# Editing a minibinder against a C_GCAxxG_C_C family protein

The target, a C_GCAxxG_C_C family protein from Eubacteriales: MNIDKVEKAVDYKHNGCNCCQAVLMAFEDELELSAEQLKTLGSGFGAGMGCMEATCGALIGANMILGMKNNTGTPTGPKSRQLLNDFKAACGATICKDLKGLGTGKVLCECDDCVRNAVRALLD

The starting design, an 89-residue minibinder: SEEYEEEEEEDERAENYLRMAESEMSELDELIEANKSEESIRNAAEEAIMIMEVIKEYIEEDMTSEAAQEVLEEIDERIAELEEFLESQ

In silico complex, binder last:
């Protein structure tokens, strides 16, 4: 039975993971790192690196997966740019505070949907 | 005019801030109700406090409306609840 990665990531987000950890854990079965290692790597990226000023943790997690899956020796950057552009088109921004509407009062994308859209952008 | 527009913008921001805080509390409550691990529950509580502290800073720096001050008081109460919860763990 195929597991829906999009909703698996949202389930992780609702079970103690931050947005970055959630995306990473949804792909644990496709990665060489253990669950503990993935949670450690993602631990500092929740809530815009703890101040809402940084890039959405879900997008960061998706970009880490791109890097881990790149075994070709070619640069990951072009795929990272495409990932970021696809996420931005779906969510409206890339920075945590902008997505949540801090300062503006207008939410662009709820956290669960940010997680969904990061996974969707990763999967194409 | 401008005073009405600024107050309406502050009220919209205050509602958003309260909703953000409520979302963090709801997420924590779900973990507790599902009897998840102590580590998961502690992590969620700490993240909730972190987000609420950021919200407080924005309110304290930028907002003076009565609605904003009511949200600030509610956030202070929630932070105190979370800190007491973490100390009891």
């Amino acid at each position: 039975m195929n597991i829906d990665k999009v909703e698996k990531a949202v389930d992780y987000k609702h079970n103690g993971c931050n947005c970055c950890q959630a995306v990473l854990m949804a792909f644990e079965d496709e990665l060489e790192l253990s669950a503990e290692q993935l949670k450690t790597l993602g631990s500092g990226f929740g809530a815009g690196m703890g101040c809402m000023e940084a890039t959405c943790g879900a997008l960061i997690g998706a970009n880490m997966i791109l890097g881990m899956k790149n075994n070709t020796g070619t640069p990951t950057g072009p795929k990272s740019r495409q990932l970021l552009n696809d996420f931005k088109a779906a969510c409206g921004a890339t920075i945590c505070k902008d997505l949540k509407g801090l300062g503006t009062g207008k939410v662009l994308c709820e956290c669960d949907d940010c997680v969904r859209n990061a996974v969707r952008a990763l999967l194409d | 005019s401008e005073e009405y527009e600024e107050e309406e913008e502050e009220d919209e921001r205050a509602e958003n801030y309260l909703r953000m805080a409520e979302s963090e509390m709801s997420e924590l409550d779900e973990l507790i109700e599902a009897n998840k691990s102590e580590e998961s529950i502690r992590n969620a509580a700490e993240e909730a406090i972190m987000i609420m502290e950021v919200i407080k800073e924005y309110i304290e720096e930028d907002m003076t409306s009565e609605a904003a001050q009511e949200v600030l008081e509610e956030i202070d109460e929630r932070i105190a609840e979370l800190e007491e919860f973490l100390e009891s763990q």

The site consisted mostly of glycine-rich target loops around Gly16, Gly50 and Gly103, with His14 and Lys100 contributed by helices. The binder's first helix ran from the Gly103 loop to His14 and Asn15, while its second lay against Ala47, Gly50, Cys51 and Met52.

All structures and binding outcomes here came from computational prediction, and none was measured. Each variant was made from, and compared with, the best design so far, called the baseline.

## Tyr17Lys

Tyr17Lys, in the first helix, left predicted affinity essentially unchanged. Lysine packed against target Leu102 as tyrosine had, and added a hydrogen bond to its backbone. Elsewhere, polar contacts were gained at target Gly16 and lost at Lys13, His14 and Lys100. The aromatic ring appeared dispensable, but the edit was not kept.

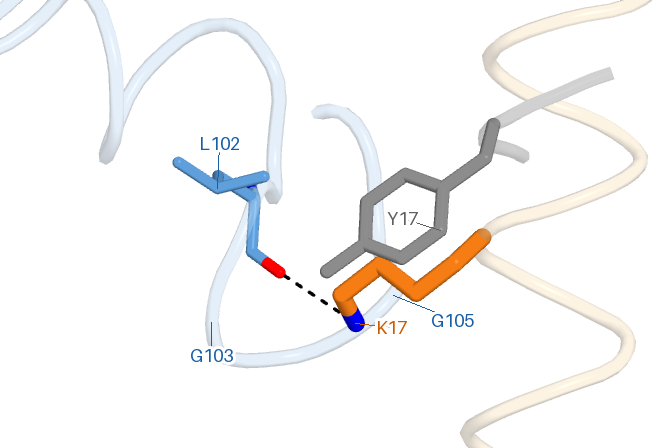
Tyr17Lys beside target Leu102, Gly103 and Gly105, with the old side chain gray, the new one orange and target residues blue. The close-ups each come from a single predicted structure, whose polar contacts are dashed; the text counts only contacts that most of the models share.

## Glu12Asp, Leu31Pro and Tyr58Arg

With Glu12Asp, Leu31Pro and Tyr58Arg, the design ranked about level, and the baseline stayed. Arg58 turned tyrosine's hydrogen bond with target Glu53 into a salt bridge and still lay against Leu102. Pro31 gave up leucine's packing on target Asn15 and Gly16, and Asp12 made no lasting contact. Gains and losses may have cancelled.

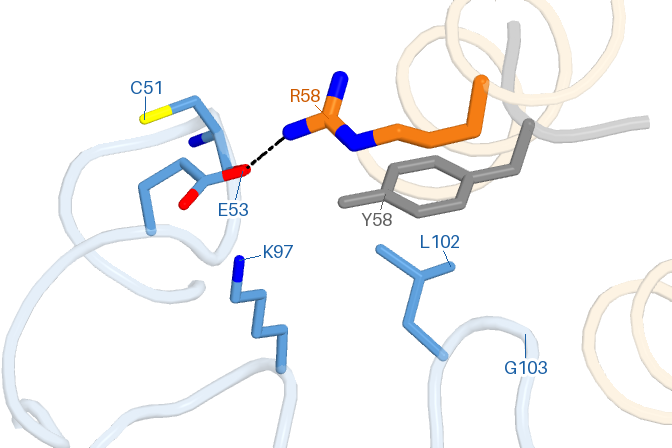
Tyr58Arg with target Glu53, Lys97 and Leu102.

## Asn16His, Tyr17Gln and Ile41Val

Asn16His, Tyr17Gln and Ile41Val made no appreciable difference to predicted binding and were set aside. Histidine, also a hydrogen-bond donor, preserved asparagine's bond to the backbone of target Lys100. Gln17 still rested on target Leu102, and position 41 stayed outside the interface.

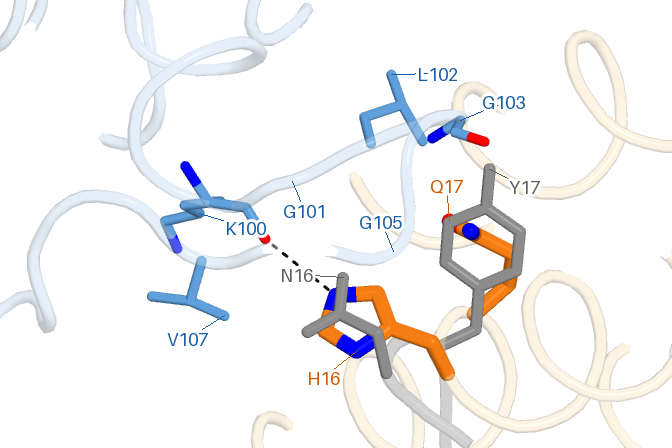
Asn16His and Tyr17Gln with target Lys100, Leu102 and Gly105.

## Arg13Thr, Leu31Tyr and Met50Glu

Arg13Thr, Leu31Tyr and Met50Glu together ranked worse and were dropped. The original side chains had covered three target patches: Gly103 and Thr104, Asn15 and Gly16, and Gly50, respectively. The variant could not be placed reliably, so its contacts were unknown. A bulkier ring at 31 or a charge against Gly50 may have fitted poorly.

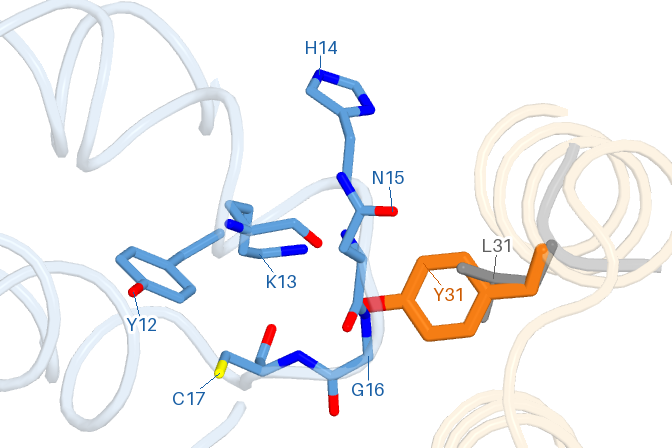
Leu31Tyr near target His14, Asn15 and Gly16, with the variant laid onto the earlier design's pose.

## Arg13Thr

Alone, Arg13Thr ranked about the same as the baseline, which was retained. Threonine touched target Gly105 in place of Gly103 and Thr104. This tolerance suggested that the preceding loss involved Leu31Tyr, Met50Glu or the combination.

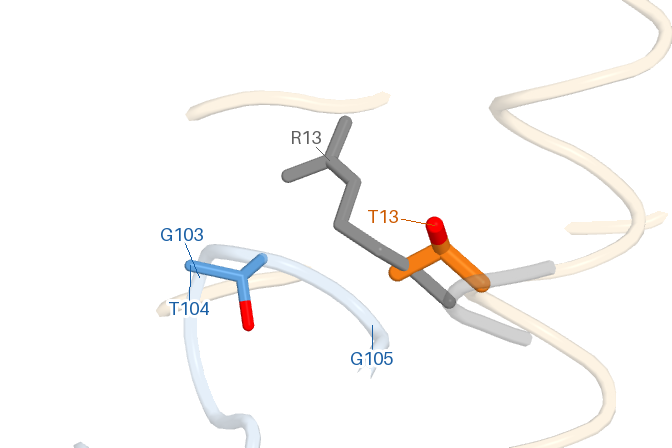
Arg13Thr beside target Gly103, Thr104 and Gly105.

## Arg13Lys

Predicted affinity held steady with Arg13Lys, and the edit was not adopted. The lysine donated a hydrogen bond to the backbone of target Gly103 and lay along Thr104 and Gly105. Binder Asn16 and Glu30 lost their hydrogen bonds to target Lys100 and His14, perhaps offsetting the gain.

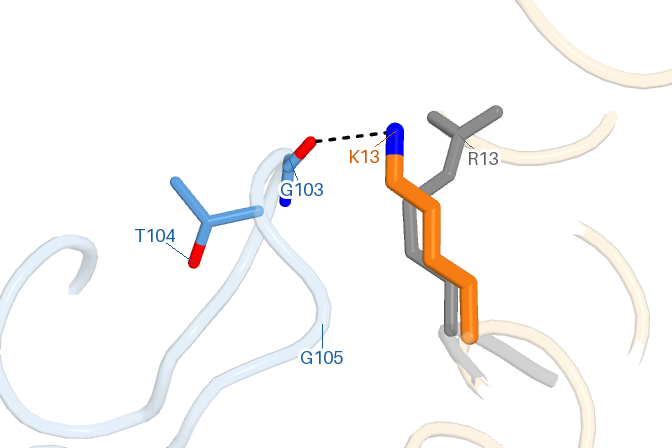
Arg13Lys beside target Gly103, Thr104 and Gly105.

## Arg13Pro, Tyr17Lys, Arg19Lys and Glu47Met

The set Arg13Pro, Tyr17Lys, Arg19Lys and Glu47Met was predicted to bind about as well as the baseline, which remained. Proline abandoned arginine's contacts with target Gly103 and Thr104, while Lys17 again bonded to the Leu102 backbone. Met47 reached target Gly46, and position 19 remained unengaged. In this setting, the long side chain at 13 seemed expendable.

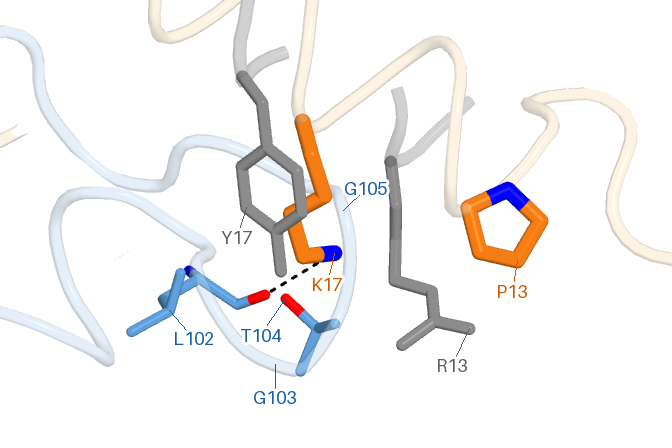
Tyr17Lys and Arg13Pro with target Leu102, Gly103 and Thr104.

## Glu12Ala

Glu12Ala increased predicted affinity and became the baseline. Both side chains only grazed target Gly105, so the contacts did not explain the gain. Alanine favors helices and removed a charge from a very acidic stretch, which may have steadied the first helix.

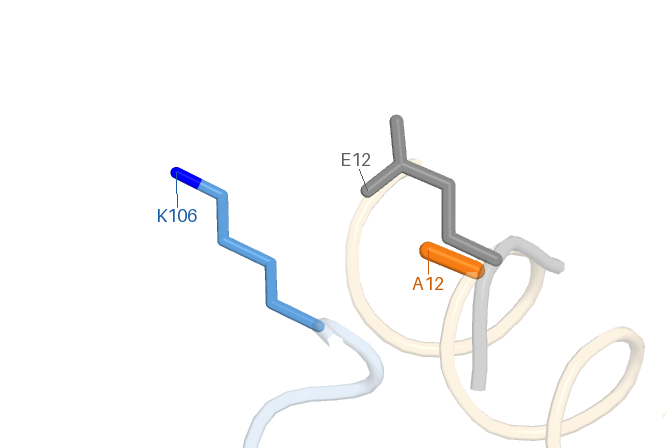
Glu12Ala near target Lys106.

## Ser65Pro

Ser65Pro was predicted to destabilize the complex and was discarded. Neither residue at this binder loop position held a contact with the target. Yet binder Asn16 and Tyr17 lost hydrogen bonds to the backbone of target Lys100 and Leu102, despite added packing elsewhere. Proline's restricted backbone may have shifted the helices indirectly.

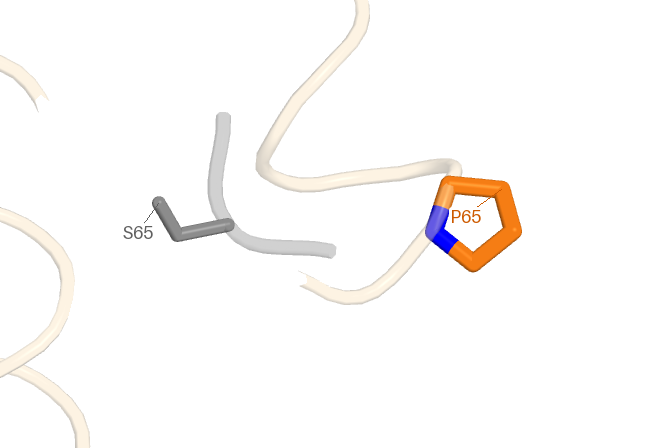
Ser65Pro, with the old binder laid onto the new pose and no target residue close enough to draw.

## Glu9Gly, Glu27Asn and Tyr58His

Glu9Gly, Glu27Asn and Tyr58His ranked higher, and all three were carried forward. Gly9 lost a marginal contact with target Gly103. Asn27 gave up a salt bridge to target Lys13, only brushing that residue and His14, while His58 kept a ring against Leu102. No new contact accounted for the improvement. Shedding two more negative charges may have helped, though no edit was tested alone.

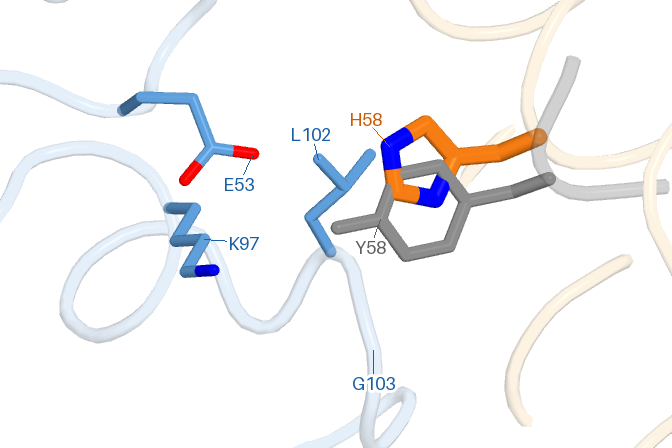
Tyr58His with target Glu53, Lys97 and Leu102.

## Tyr17Gln, Glu47Asn, Met50Thr and Ile51Glu

Tyr17Gln, Glu47Asn, Met50Thr and Ile51Glu were jointly predicted to stabilize the complex, giving a new baseline. Ile51 had scarcely reached target Ala47, whereas Glu51 packed on Met52 and formed a salt bridge with Lys100. Asn47 replaced faint contacts with a hydrogen bond to the backbone of target Gly16.

Gln17 kept the bond to the target's Leu102 backbone, the smaller Thr50 still covered Gly50, and binder Arg13 gained a bond to the Gly103 backbone. Glycine-rich loops leave their main chain accessible, which plausibly suited these polar groups, but the credit belonged to the set.

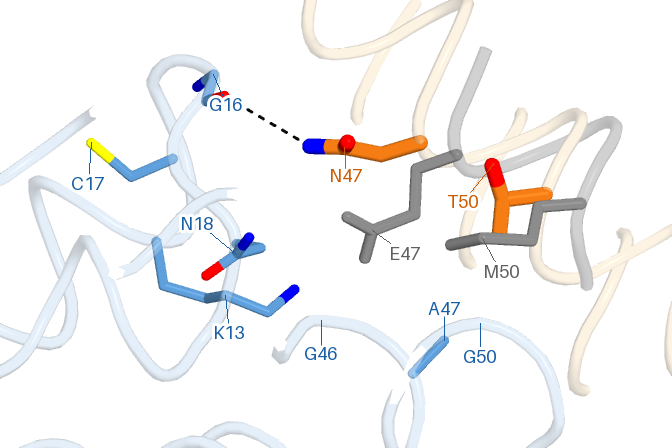
Glu47Asn and Met50Thr with target Gly16, Asn18 and Gly50.

## Arg13Phe, Gln17Asn and Thr50Val

Predicted affinity decreased sharply with Arg13Phe, Gln17Asn and Thr50Val, which were rejected. Phenylalanine could not supply arginine's hydrogen bond to target Gly103, and asparagine, one carbon shorter than glutamine, lost the bond to Leu102. Val50 still sat on target Gly50. Losing both backbone bonds was a likely cause, although earlier designs had managed without them.

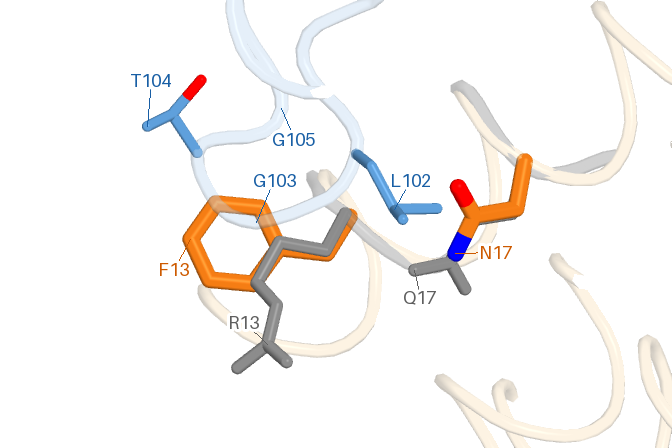
Arg13Phe and Gln17Asn with target Leu102, Gly103 and Thr104.

## Asn43Gln, Asn47Tyr, Thr50Tyr and Val54Asn

The second-helix edits Asn43Gln, Asn47Tyr, Thr50Tyr and Val54Asn ranked far lower and were not kept. No dependable binding geometry emerged. In the baseline, the two asparagines met target Gly16, Thr50 met Gly50, and Val54 packed on Cys51 and Met52. Two tyrosines may have crowded this close approach, and a polar amide may have suited the sulfur-containing patch poorly.

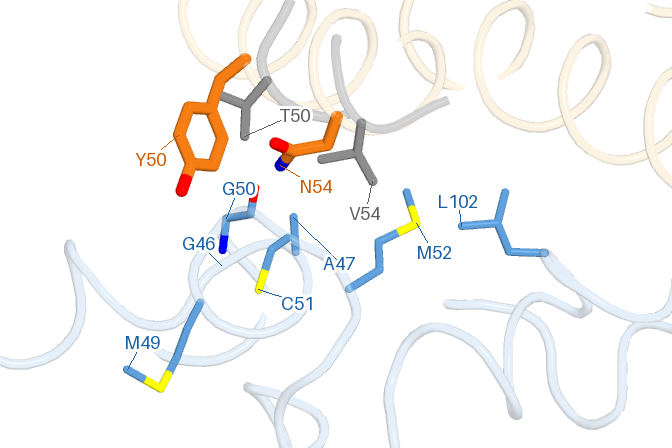
Val54Asn and Thr50Tyr with target Gly50, Cys51 and Met52.

## Gln17Pro, Arg19Leu, Asn27Asp and Asn47Ala

A variant with Gln17Pro, Arg19Leu, Asn27Asp and Asn47Ala was predicted to bind much worse, leaving the baseline in place. Its position on the target was uncertain. All four original residues made polar contacts in the baseline: Gln17 with target Leu102, Arg19 with Glu110, Asn27 with His14, and Asn47 with Gly16. Three replacements had nonpolar side chains, and proline may also have bent the helix.

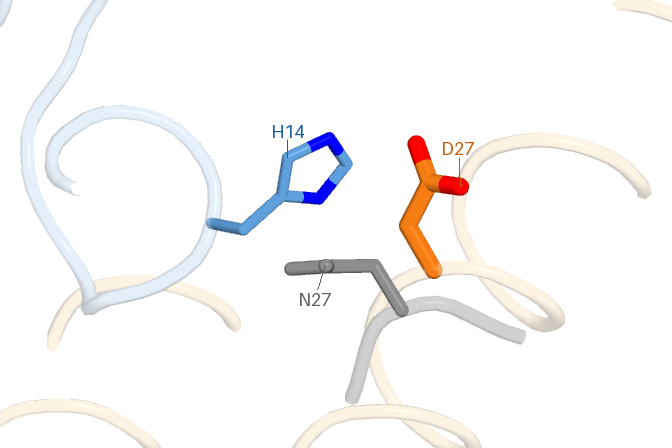
Asn27Asp beside target His14.

## Asn43Asp, Asn47Leu and His58Phe

Asn43Asp, Asn47Leu and His58Phe greatly decreased predicted affinity and were abandoned. Asp43 drew back from target Gly16, and Leu47 traded the hydrogen bond there for packing on Asn18 and Gly46. Phe58 touched target Gly103 as well as Leu102, but binder Arg13 lost its bond to Gly103. Extra nonpolar contact apparently did not replace the backbone bonds.

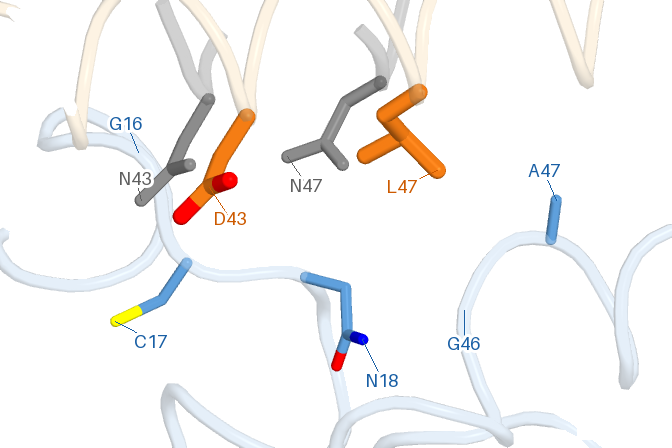
Asn47Leu and Asn43Asp with target Gly16, Asn18 and Gly46.

## Arg19Lys, Leu31Asp, Lys36Arg and Glu51Asp

With Arg19Lys, Leu31Asp, Lys36Arg and Glu51Asp, the design ranked far worse, and the baseline stood. Lys19 and Asp51 kept their charges but lost the salt bridges to target Glu110 and Lys100, suggesting that reach mattered. Asp31 no longer packed on target Asn15, and binder Asn16 and Gln17 lost their backbone bonds. New contacts, including a salt bridge from Arg36 to target Asp11, did not compensate.

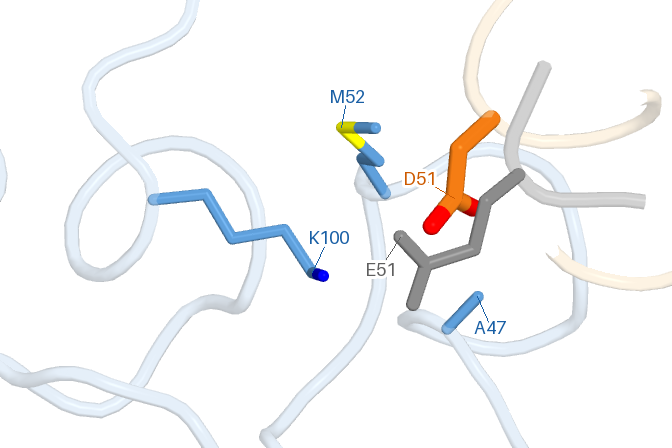
Glu51Asp with target Ala47, Met52 and Lys100.

## Ile59Val

Ile59Val left the ranking practically unchanged and was not carried forward. It trimmed one carbon from a second-helix side chain that had no regular contact with the target before or after.

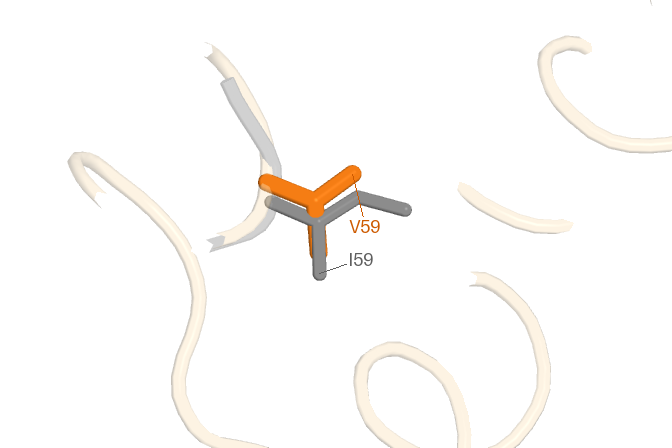
Ile59Val, with no target residue close enough to draw.

## Arg13Pro, Arg19Tyr, Asn43Lys and Val54Met

Arg13Pro, Arg19Tyr, Asn43Lys and Val54Met were predicted to destabilize the complex severely and were dropped. The prediction settled on no trustworthy arrangement. The edits removed the arginines that had bonded to target Gly103 and Glu110, and put longer side chains at positions facing Gly16 and Met52. Pro13 had been tolerated in an earlier background, so it could not simply be blamed.

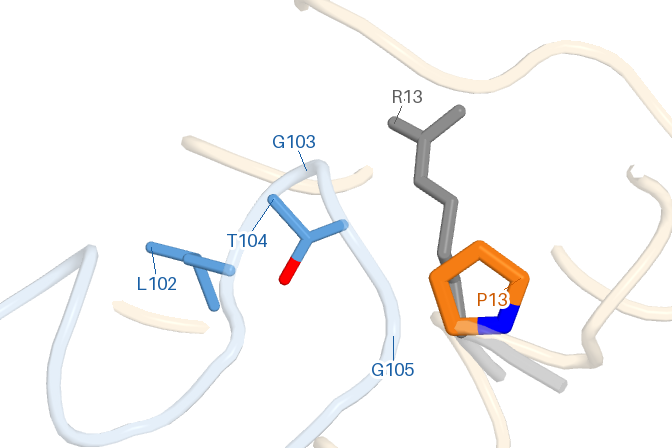
Arg13Pro with target Gly103, Thr104 and Gly105.

## Glu2Gln, Arg13Lys, Asn16His and Ser40Asn

Glu2Gln, Arg13Lys, Asn16His and Ser40Asn ranked lower and were not adopted. Binder Lys13 and Asn40 preserved hydrogen bonds to the backbone of target Gly103 and Asn15, and Gln2 stayed clear of the interface. His16, however, bonded only to target Lys100, where asparagine had also engaged Gly101, and binder Arg19 lost its salt bridge to Glu110. Arg13Lys and Asn16His had appeared in neutral variants earlier, so their tolerance may have depended on context.

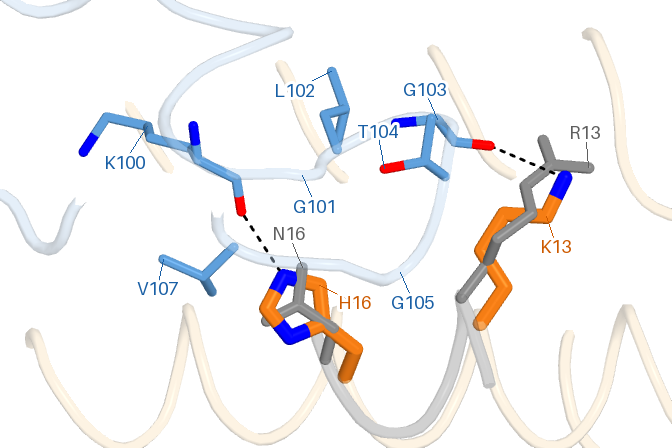
Asn16His and Arg13Lys with target Lys100, Gly101 and Gly103.

## The final design

The best design carried Glu9Gly, Glu12Ala, Tyr17Gln, Glu27Asn, Glu47Asn, Met50Thr, Ile51Glu and Tyr58His. It ranked far higher than the start, and its interface was predicted with confidence.

Its sequence: SEEYEEEEGEDARAENQLRMAESEMSNLDELIEANKSEESIRNAAENAITEMEVIKEHIEEDMTSEAAQEVLEEIDERIAELEEFLESQ

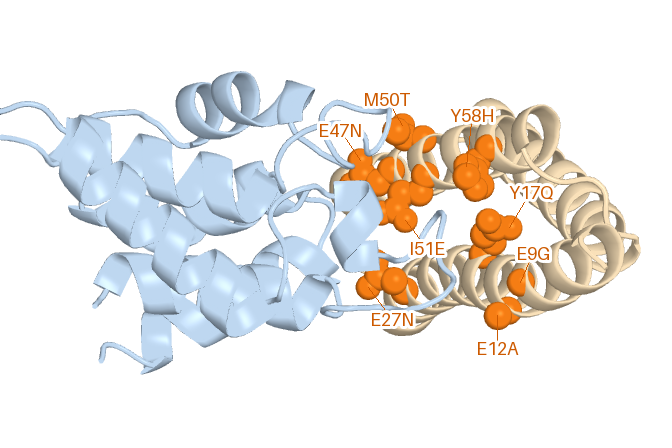
The final complex, with the target pale blue, the binder pale orange and the side chains that differ from the start as orange spheres.

## What the target wants from a binder

The predictions favored polar side chains able to reach the target's loop backbone. Binder Arg13, Asn16 and Gln17 bonded along target Lys100 to Gly103, while Ser40 and Asn47 bonded to Asn15 and Gly16. Binder Asn27 added a hydrogen bond to target His14. Long charged side chains were favored for the two salt bridges, binder Arg19 to target Glu110 and binder Glu51 to target Lys100.

The favored packing came from moderately sized residues: binder Met20 and Val54 on target Met52, Leu31 on Asn15, Asn43 on Gly16, Thr50 on Gly50, and His58 on Leu102. Away from the main contacts, alanine was preferred to glutamate at position 12.

The predictions disfavored proline at 65, and combinations that shortened the side chains at 17 or 51, replaced the backbone-bonding residues of the final design with nonpolar ones, or added bulk along the second helix. Because most edits came in groups, these preferences were better supported as a pattern than at any single position.